Shaping a Minibinder for a Bacterial NUDIX Hydrolase

How does a small helical protein grip a surface made largely of loops and strands? On this bacterial NUDIX hydrolase, exposed backbone and charged side chains lie beside aromatic and aliphatic ones. A binder must cover the oily groups without stranding polar ones away from water or a hydrogen-bonding partner.

Target sequence: MPHEPIQTWFIVLVAVRLGNRWLLVQEARNGYPWHLPAGRVDPGESFLEAARRETLEETGINIQLDGIVRIEHSPKADSTARVRVVFIAHPSGSSVPKHKPDQESLGAGWFTLDQMRTLKLRDDDLVELFEYLSKEPVLAPLTMLTVEGMPY

Starting binder, 65 residues: MTELEKRIEYLEDFLEEVDKGTDEPRIPAVQSFIYDRFPNVKTKEEIVEAARKALEILRKKLAEQ

Co-folded model of the target and the binder:
């Protein structure tokens, strides 16, 4: 019998930087925790398109992507998988975040690392991520995520 | 919409939430938004008052354009 495809979720996470501050979004549900812009890649959408779309939808900020921080592959015991791509970005226009709550988020804000430590965060390791990013790690180029068949 | 107009609208929307009693979740973001001018405000009441002052300043700047 042929092997079954591995059902996989593709997720983007976007660390948007402005000087010494990072863009966080407050979730409208689940006790209103803060997190970085993130979401699933839609059918027919590239990773880069998803990163821009999720950031715009959740925060109101248009971005330019600067590079790839890491790609995380998580094979699961149930034979599914998850792939997360972490980007770093900066605002490409206005830095004023979304100003009206909706079902996606209560709002967004720019936080220094120290301010971030005082927030209710969705994930326990989020401060560790931003501590790492603040050290300005070497980024992979965006062309690492290209379309099949593009010339070398 | 200009950056000044967006900043004004951000604060206006926050102050509308204050009037409705739904402002609490926005307090950390607003504190950060006004930090450069009002770095020492800590309480909710101080942050709301600083937001009102910031809005007044921005509206004056807009009127001068």
């Amino acid at each position: 019998m042929p092997h079954e495809p591995i059902q996989t979720w593709f997720i983007v996470l976007v660390a948007v930087r402005l000087g010494n501050r990072w863009l966080l979004v407050q979730e409208a549900r689940n006790g209103y925790p803060w997190h970085l812009p993130a979401g699933r890649v839609d059918p027919g959408e590239s990773f880069l398109e998803a990163a821009r779309r999720e950031t715009l939808e959740e925060t109101g900020i248009n971005i330019q992507l600067d590079g790839i921080v890491r790609i995380e592959h998580s094979p699961k015991a149930d034979s599914t998988a998850r792939v997360r791509v972490v980007f770093i970005a900066h605002p490409s226009g206005s830095s004023v975040p979304k100003h009206k709550p909706d079902q996606e988020s209560l709002g967004a804000g720019w936080f220094t690392l120290d301010q971030m430590r005082t927030l209710k965060l969705r994930d326990d390791d989020l401060v560790e991520l931003f501590e790492y990013l603040s050290k300005e790690p070497v980024l992979a180029p965006l062309t690492m995520l290209t379309v099949e068949g593009m010339p070398y | 919409m200009t950056e000044l107009e967006k900043r004004i609208e951000y604060l206006e929307d926050f102050l509308e939430e204050v009037d409705k009693g739904t402002d609490e979740p926005r307090i950390p973001a607003v504190q950060s938004f006004i930090y450069d001018r009002f770095p020492n405000v800590k309480t909710k009441e101080e942050i709301v008052e600083a937001a009102r002052k910031a809005l007044e300043i921005l509206r004056k700047k807009l009127a001068e354009q």

All structures and binding changes here are computed by a model that rates predicted interfaces, and none is measured. Each variant is built on and compared with the reference, the best design so far. Residues belong to the binder unless marked as the target's.

1. What does K6Y+D13E do in helix 1? Prediction: affinity decreases sharply. In the reference, K6 rests against target S94 and V96, while D13 hydrogen-bonds to target H99 and touches target K100. The variant cannot be placed reliably. A bulky ring or a longer acid might disturb the fit along this loop, but their effects cannot be separated.

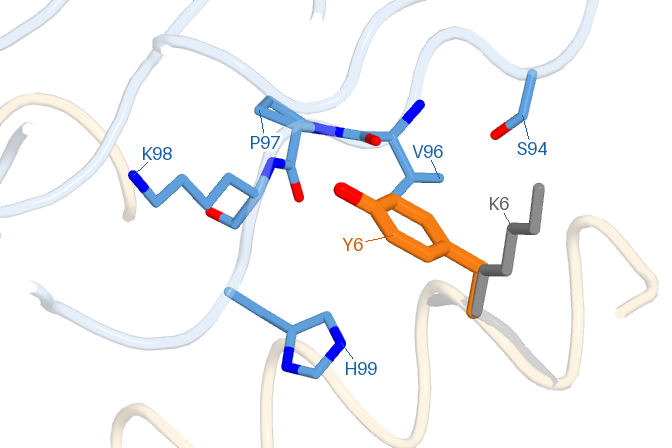
K6Y laid onto the reference pose near target S94, V96 and H99, with the old side chain gray, the new one orange and target residues blue. Throughout, dashed lines are the polar contacts of just the one model drawn; a bond that most other predictions lack is treated as absent in the text.

2. How does Y10M fare in the same helix? Prediction: the swap impairs binding. Y10 lies against target V96, P97 and H99, and with methionine the model finds no dependable pose. A flexible chain probably covers these residues less well than a flat ring.

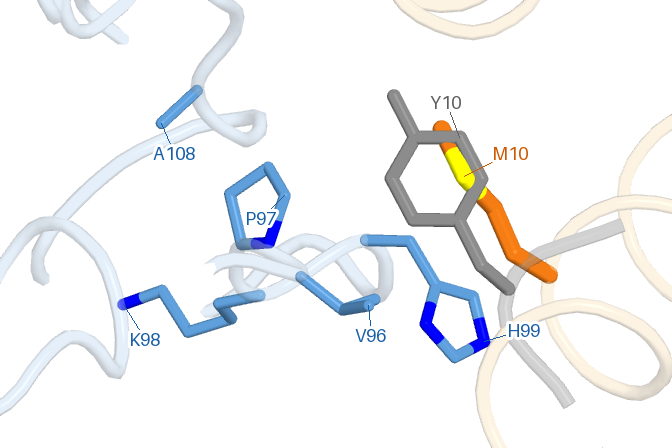
Y10M beside target V96, P97 and H99.

3. And what of Y10L? Prediction: it is inferior by the score. The pose is again uncertain. Leucine and methionine are both hydrophobic, so oiliness alone seems insufficient against target V96, P97 and H99. Tyrosine's ring, its hydroxyl or both may matter.

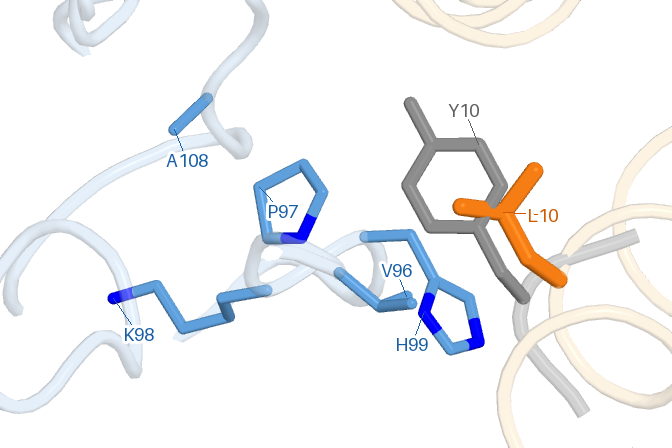
Y10L with target V96, P97 and H99.

4. What follows from K6D+E9M? Prediction: the pair is very harmful to binding. It reverses the charge beside target S94 and V96 and removes the carboxylate through which E9 hydrogen-bonds to target H99. Either change could explain why no convincing complex emerges.

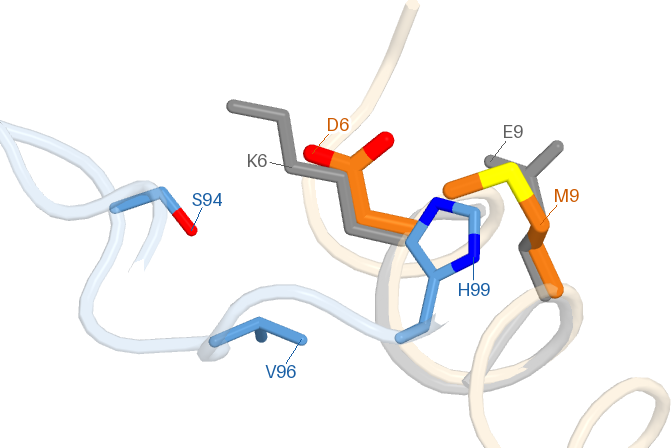
K6D+E9M overlaid on the reference pose near target S94, V96 and H99.

5. What is the effect of K6A+Y35W+A54L, one swap in each helix? Prediction: the set is harmless, with binding about unchanged. A6 still meets target V96, though both it and E3 cease to pack against target S94. W35 only grazes target R21 and Q115, as tyrosine does, and position 54 makes no lasting contact either way. The long lysine appears dispensable, but the starting design stays the reference.

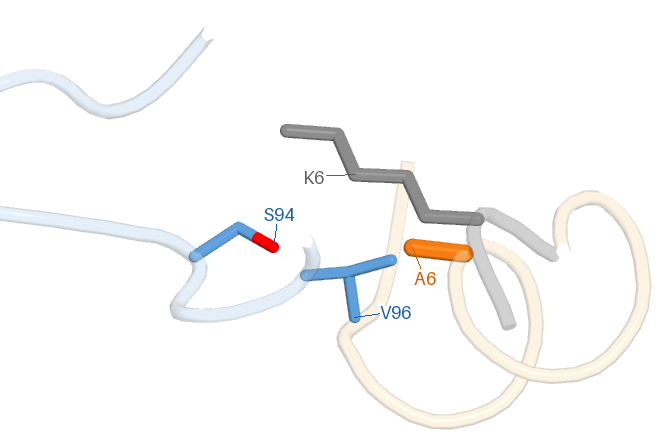
K6A next to target S94 and V96.

6. How does E3Y+R7M compare? Prediction: it greatly diminishes binding. E3, near the start of helix 1, hydrogen-bonds to target S94, whereas R7 merely brushes target V96. The variant has no trustworthy pose. Losing the glutamate is a plausible cause, though this pair cannot establish it.

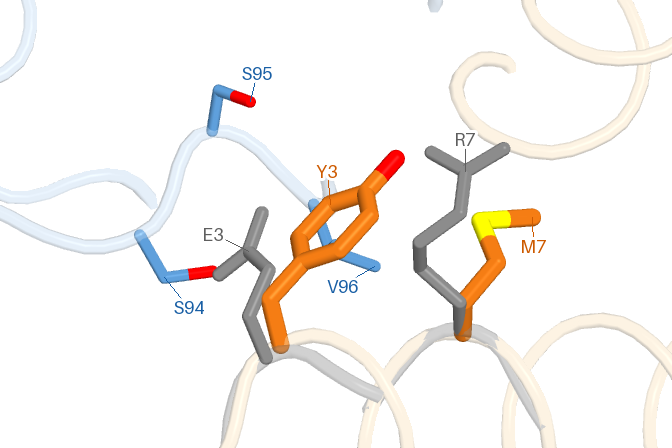
E3Y+R7M superposed on the reference pose by target S94, S95 and V96.

7. What happens with E3K alone? Prediction: affinity decreases steeply. The model no longer settles on a binding arrangement. Glutamate can accept a hydrogen bond from target S94, while lysine's positive tip can only donate, which suggests that this spot wants an acceptor.

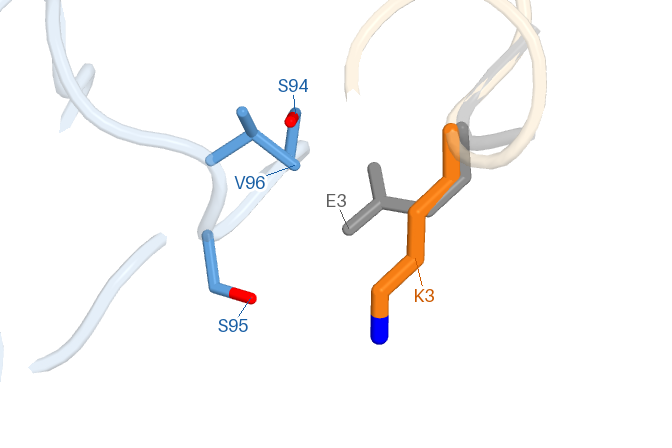
E3K set on the reference pose near target S94, S95 and V96.

8. Where does E3F leave the design? Prediction: far inferior by the score. Phenylalanine offers packing surface but no hydrogen bond to target S94, and the placement is again unreliable. Together with E3K, this points to a need for the carboxylate itself.

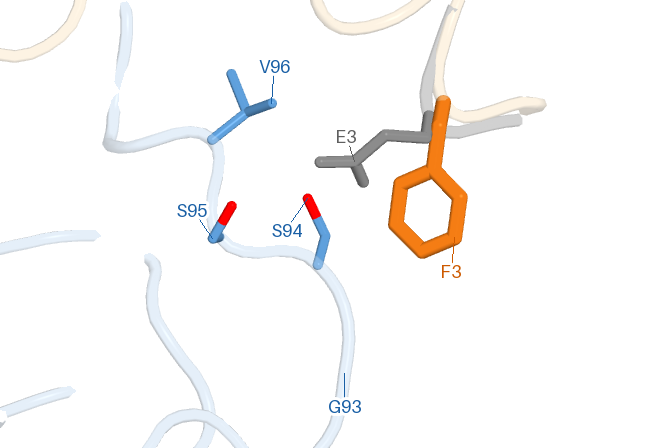
E3F laid over the reference pose alongside target G93 to V96.

9. What comes of R7L+D13Y+R26Y? Prediction: binding is severely impaired. Besides changing the marginal R7, the set replaces D13 and the loop residue R26, which hydrogen-bond to target H99, the latter through the histidine's backbone. Rings may be poor stand-ins for these charged partners, but with no credible pose the cause stays unassigned.

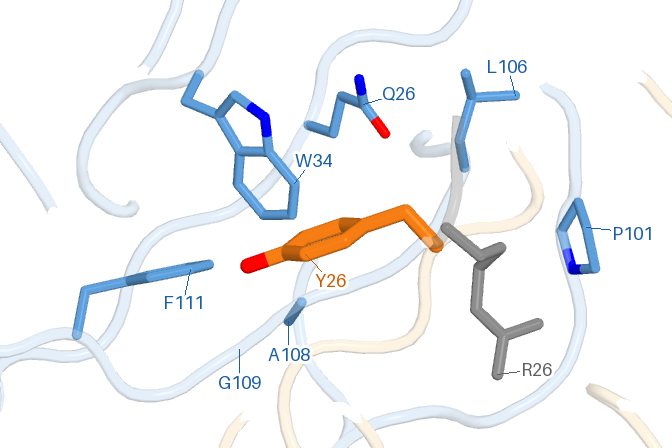
R26Y overlaid on the reference pose among target Q26, W34, L106 and F111.

10. How does helix 2 respond to A29L? Prediction: the swap is harmful to binding. A29 sits against target W34, and with leucine the docking becomes doubtful. The methyl group may already fill the available room, so that a larger side chain pushes the helix away.

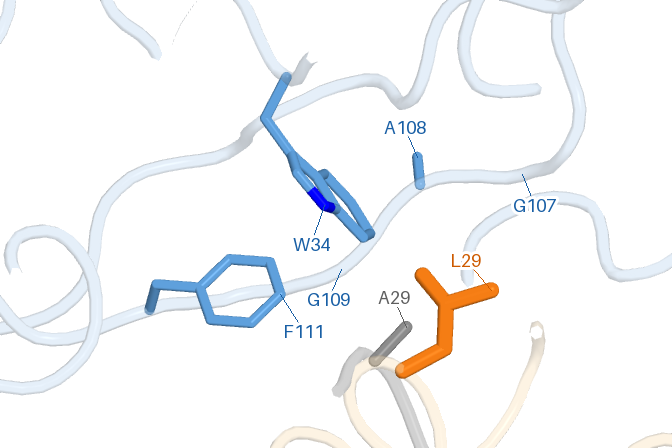
A29L near target W34, G107, A108 and F111.

11. What does P25Y+S32A bring? Prediction: affinity increases. In the loop, P25 hardly reaches target Q26, whereas Y25 lies against target Y32 and L106. In helix 2, A32 gives up serine's hydrogen bond to the backbone of target W110, stays against target F111 and bonds through its own backbone to target R21. E3 also gains a bond to the backbone of target S95. Extra nonpolar contact may account for the gain, though neither swap is tested alone. This variant becomes the reference.

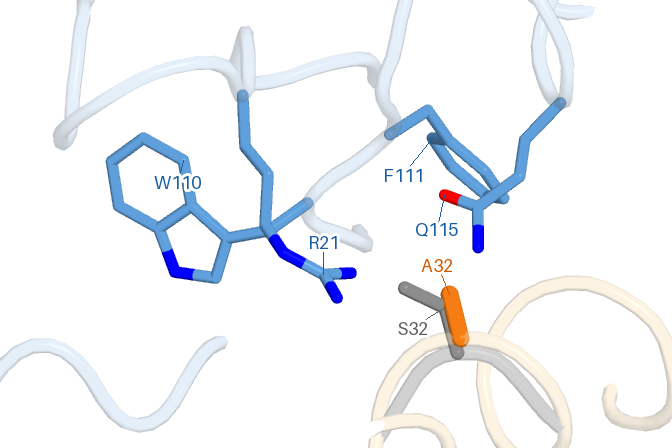
S32A with target R21, W110, F111 and Q115.

12. What does E3K+R26M do on this background? Prediction: it strongly diminishes binding. The pair removes the glutamate bonded to target S94 and S95 and the arginine bonded to the backbone of target H99, leaving the pose unresolved. E3K is very damaging by itself in variant 7, so little can be inferred about methionine.

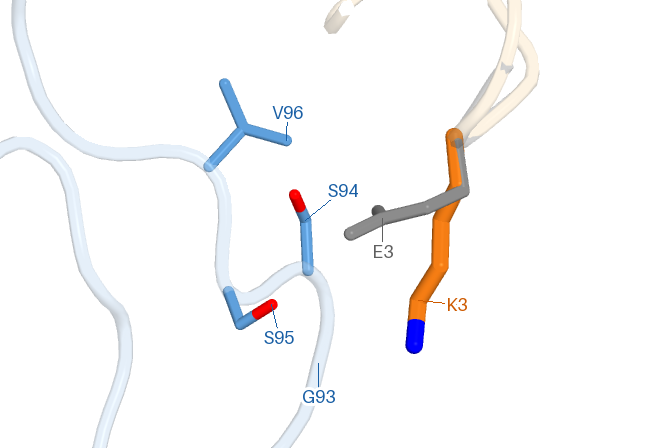
E3K superposed on the reference pose beside target G93 to V96.

13. How does R7H+A32P turn out? Prediction: affinity decreases greatly. R7 only skims target V96, but A32 touches target F111 and makes a backbone bond to target R21. Proline lacks an amide hydrogen and tends to distort helices, which could explain the uncertain placement, although histidine may contribute.

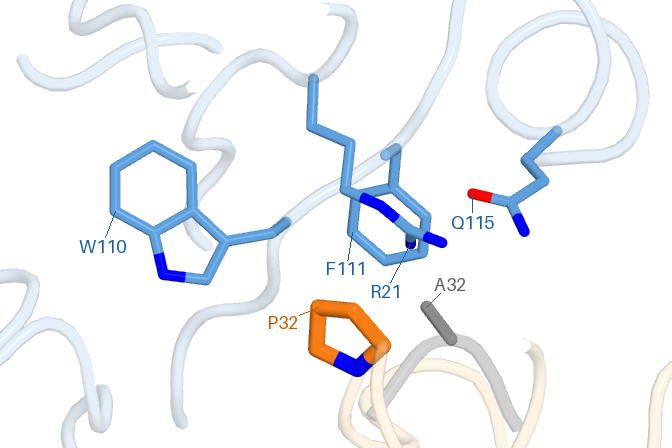
A32P set on the reference pose near target R21, W110 and F111.

14. What about E17D, which shortens an acid in helix 1? Prediction: the swap improves binding. E17 touches target P101 in the starting design, but has no persistent target contact in the current reference, and neither does D17. The contacts do not explain the gain. The swap is carried into the new reference.

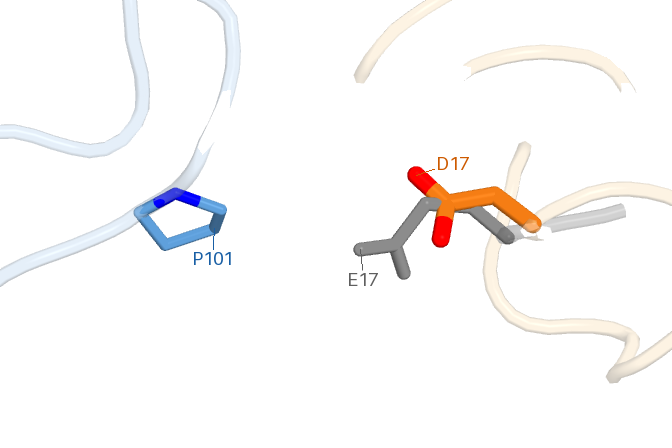
E17D and target P101.

15. What results from K6A+R26N+P28I? Prediction: the set boosts binding. R26 by now scarcely meets target H99, whereas N26 hydrogen-bonds to target Q26 and the backbone of target L106, nestling against target W34, L106 and G107. At the start of helix 2, I28 trades proline's contact with target L119 for the rings of target W34 and F111. A6 keeps only target V96.

Elsewhere, E9 gains packing on target H99 and F33 on target V96, Y10 leaves target P97, and the salt bridge to target K100 passes from D13 to D17. A compact amide and a branched hydrocarbon plausibly suit this patch of backbone and rings, but the credit belongs to the set, which becomes the reference.

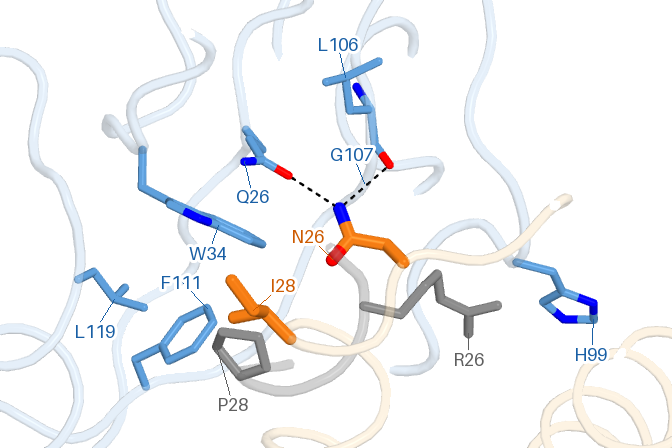
R26N+P28I among target Q26, W34, H99, L106, F111 and L119.

16. What is the outcome of E3P+A32V? Prediction: the pair is highly harmful to binding. Proline cannot reproduce the hydrogen bonds from E3 to target S94 and S95, and valine adds branched bulk where alanine meets target F111. The model cannot dock the variant with confidence, and either swap could be responsible.

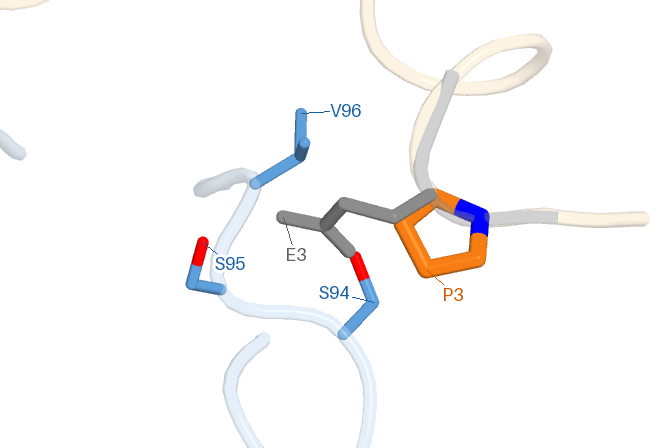
E3P laid onto the reference pose by target S94, S95 and V96.

17. How does A32Q perform alone? Prediction: it is far inferior by the score. Glutamine keeps contact with target F111, adds packing on target W110, and hydrogen-bonds to that tryptophan's backbone and to target Q115. However, I28 loses target F111, Y35 loses target Q115 and E9 no longer packs on target H99. The longer side chain seems to win local contacts by unseating its neighbours.

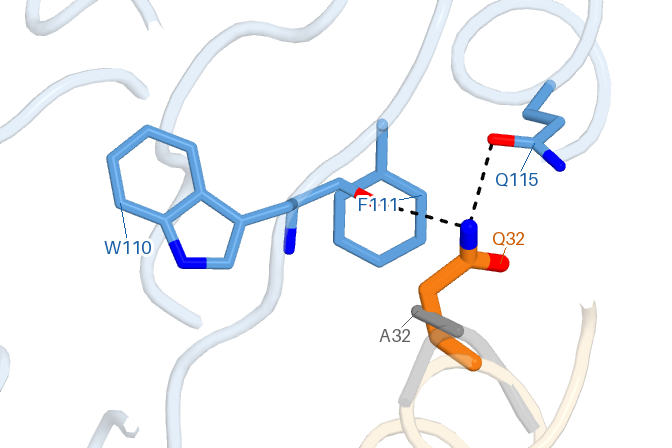
A32Q beside target W110, F111 and Q115.

18. What does D17K+N26S+F33L change? Prediction: affinity decreases by a wide margin. K17 replaces the salt bridge to target K100 with a hydrogen bond to the backbone of target H99. S26 still bonds to target Q26 and touches target L106, but loses target W34, target G107 and the bond to the target backbone. L33, in helix 2, barely reaches target V96, where phenylalanine packs, and Y10 loses that valine as E3 gains it. Charge reversal and thinner packing may both contribute.

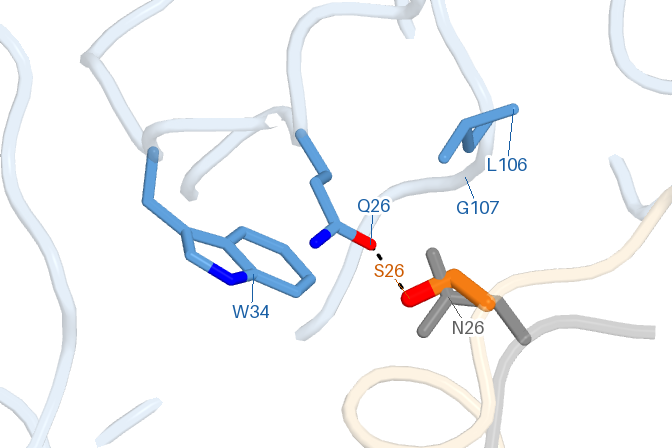
N26S with target Q26, W34, L106 and G107.

The best design overall is variant 15, carrying K6A+E17D+P25Y+R26N+P28I+S32A. It is far superior to the start by the score, and its interface is modelled with confidence.

Final binder: MTELEARIEYLEDFLEDVDKGTDEYNIIAVQAFIYDRFPNVKTKEEIVEAARKALEILRKKLAEQ

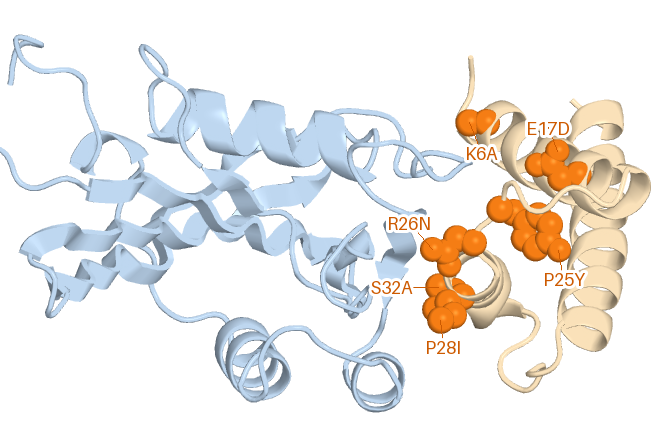
The final complex, with the target pale blue, the binder pale orange and side chains that differ from the start as orange spheres.

What does this target want from a binder? Along its loop from S94 to K100, the predictions favor acids and aromatic rings. Single swaps support glutamate at binder position 3, bonded to target S94 and S95, and tyrosine at 10, against target V96 and H99. E9 and D13 also engage target H99, and F33 covers target V96, though these are only changed in combination. Aspartate is preferred to glutamate at 17 and ends up paired with target K100, while alanine suffices at 6.

Around target W34, L106 and F111, the predictions favor close fit: a compact amide at 26, a branched nonpolar side chain at 28, and alanine at 29 and 32. Y25 arrives in a helpful pair but has no steady contact in the final model. Y35 against target Q115 and the salt bridge from D36 to target R21 complete the interface.

The predictions argue against replacing the acid at 3, exchanging the ring at 10 for an aliphatic chain, or adding bulk at 29 or 32, even when the larger side chain makes new hydrogen bonds.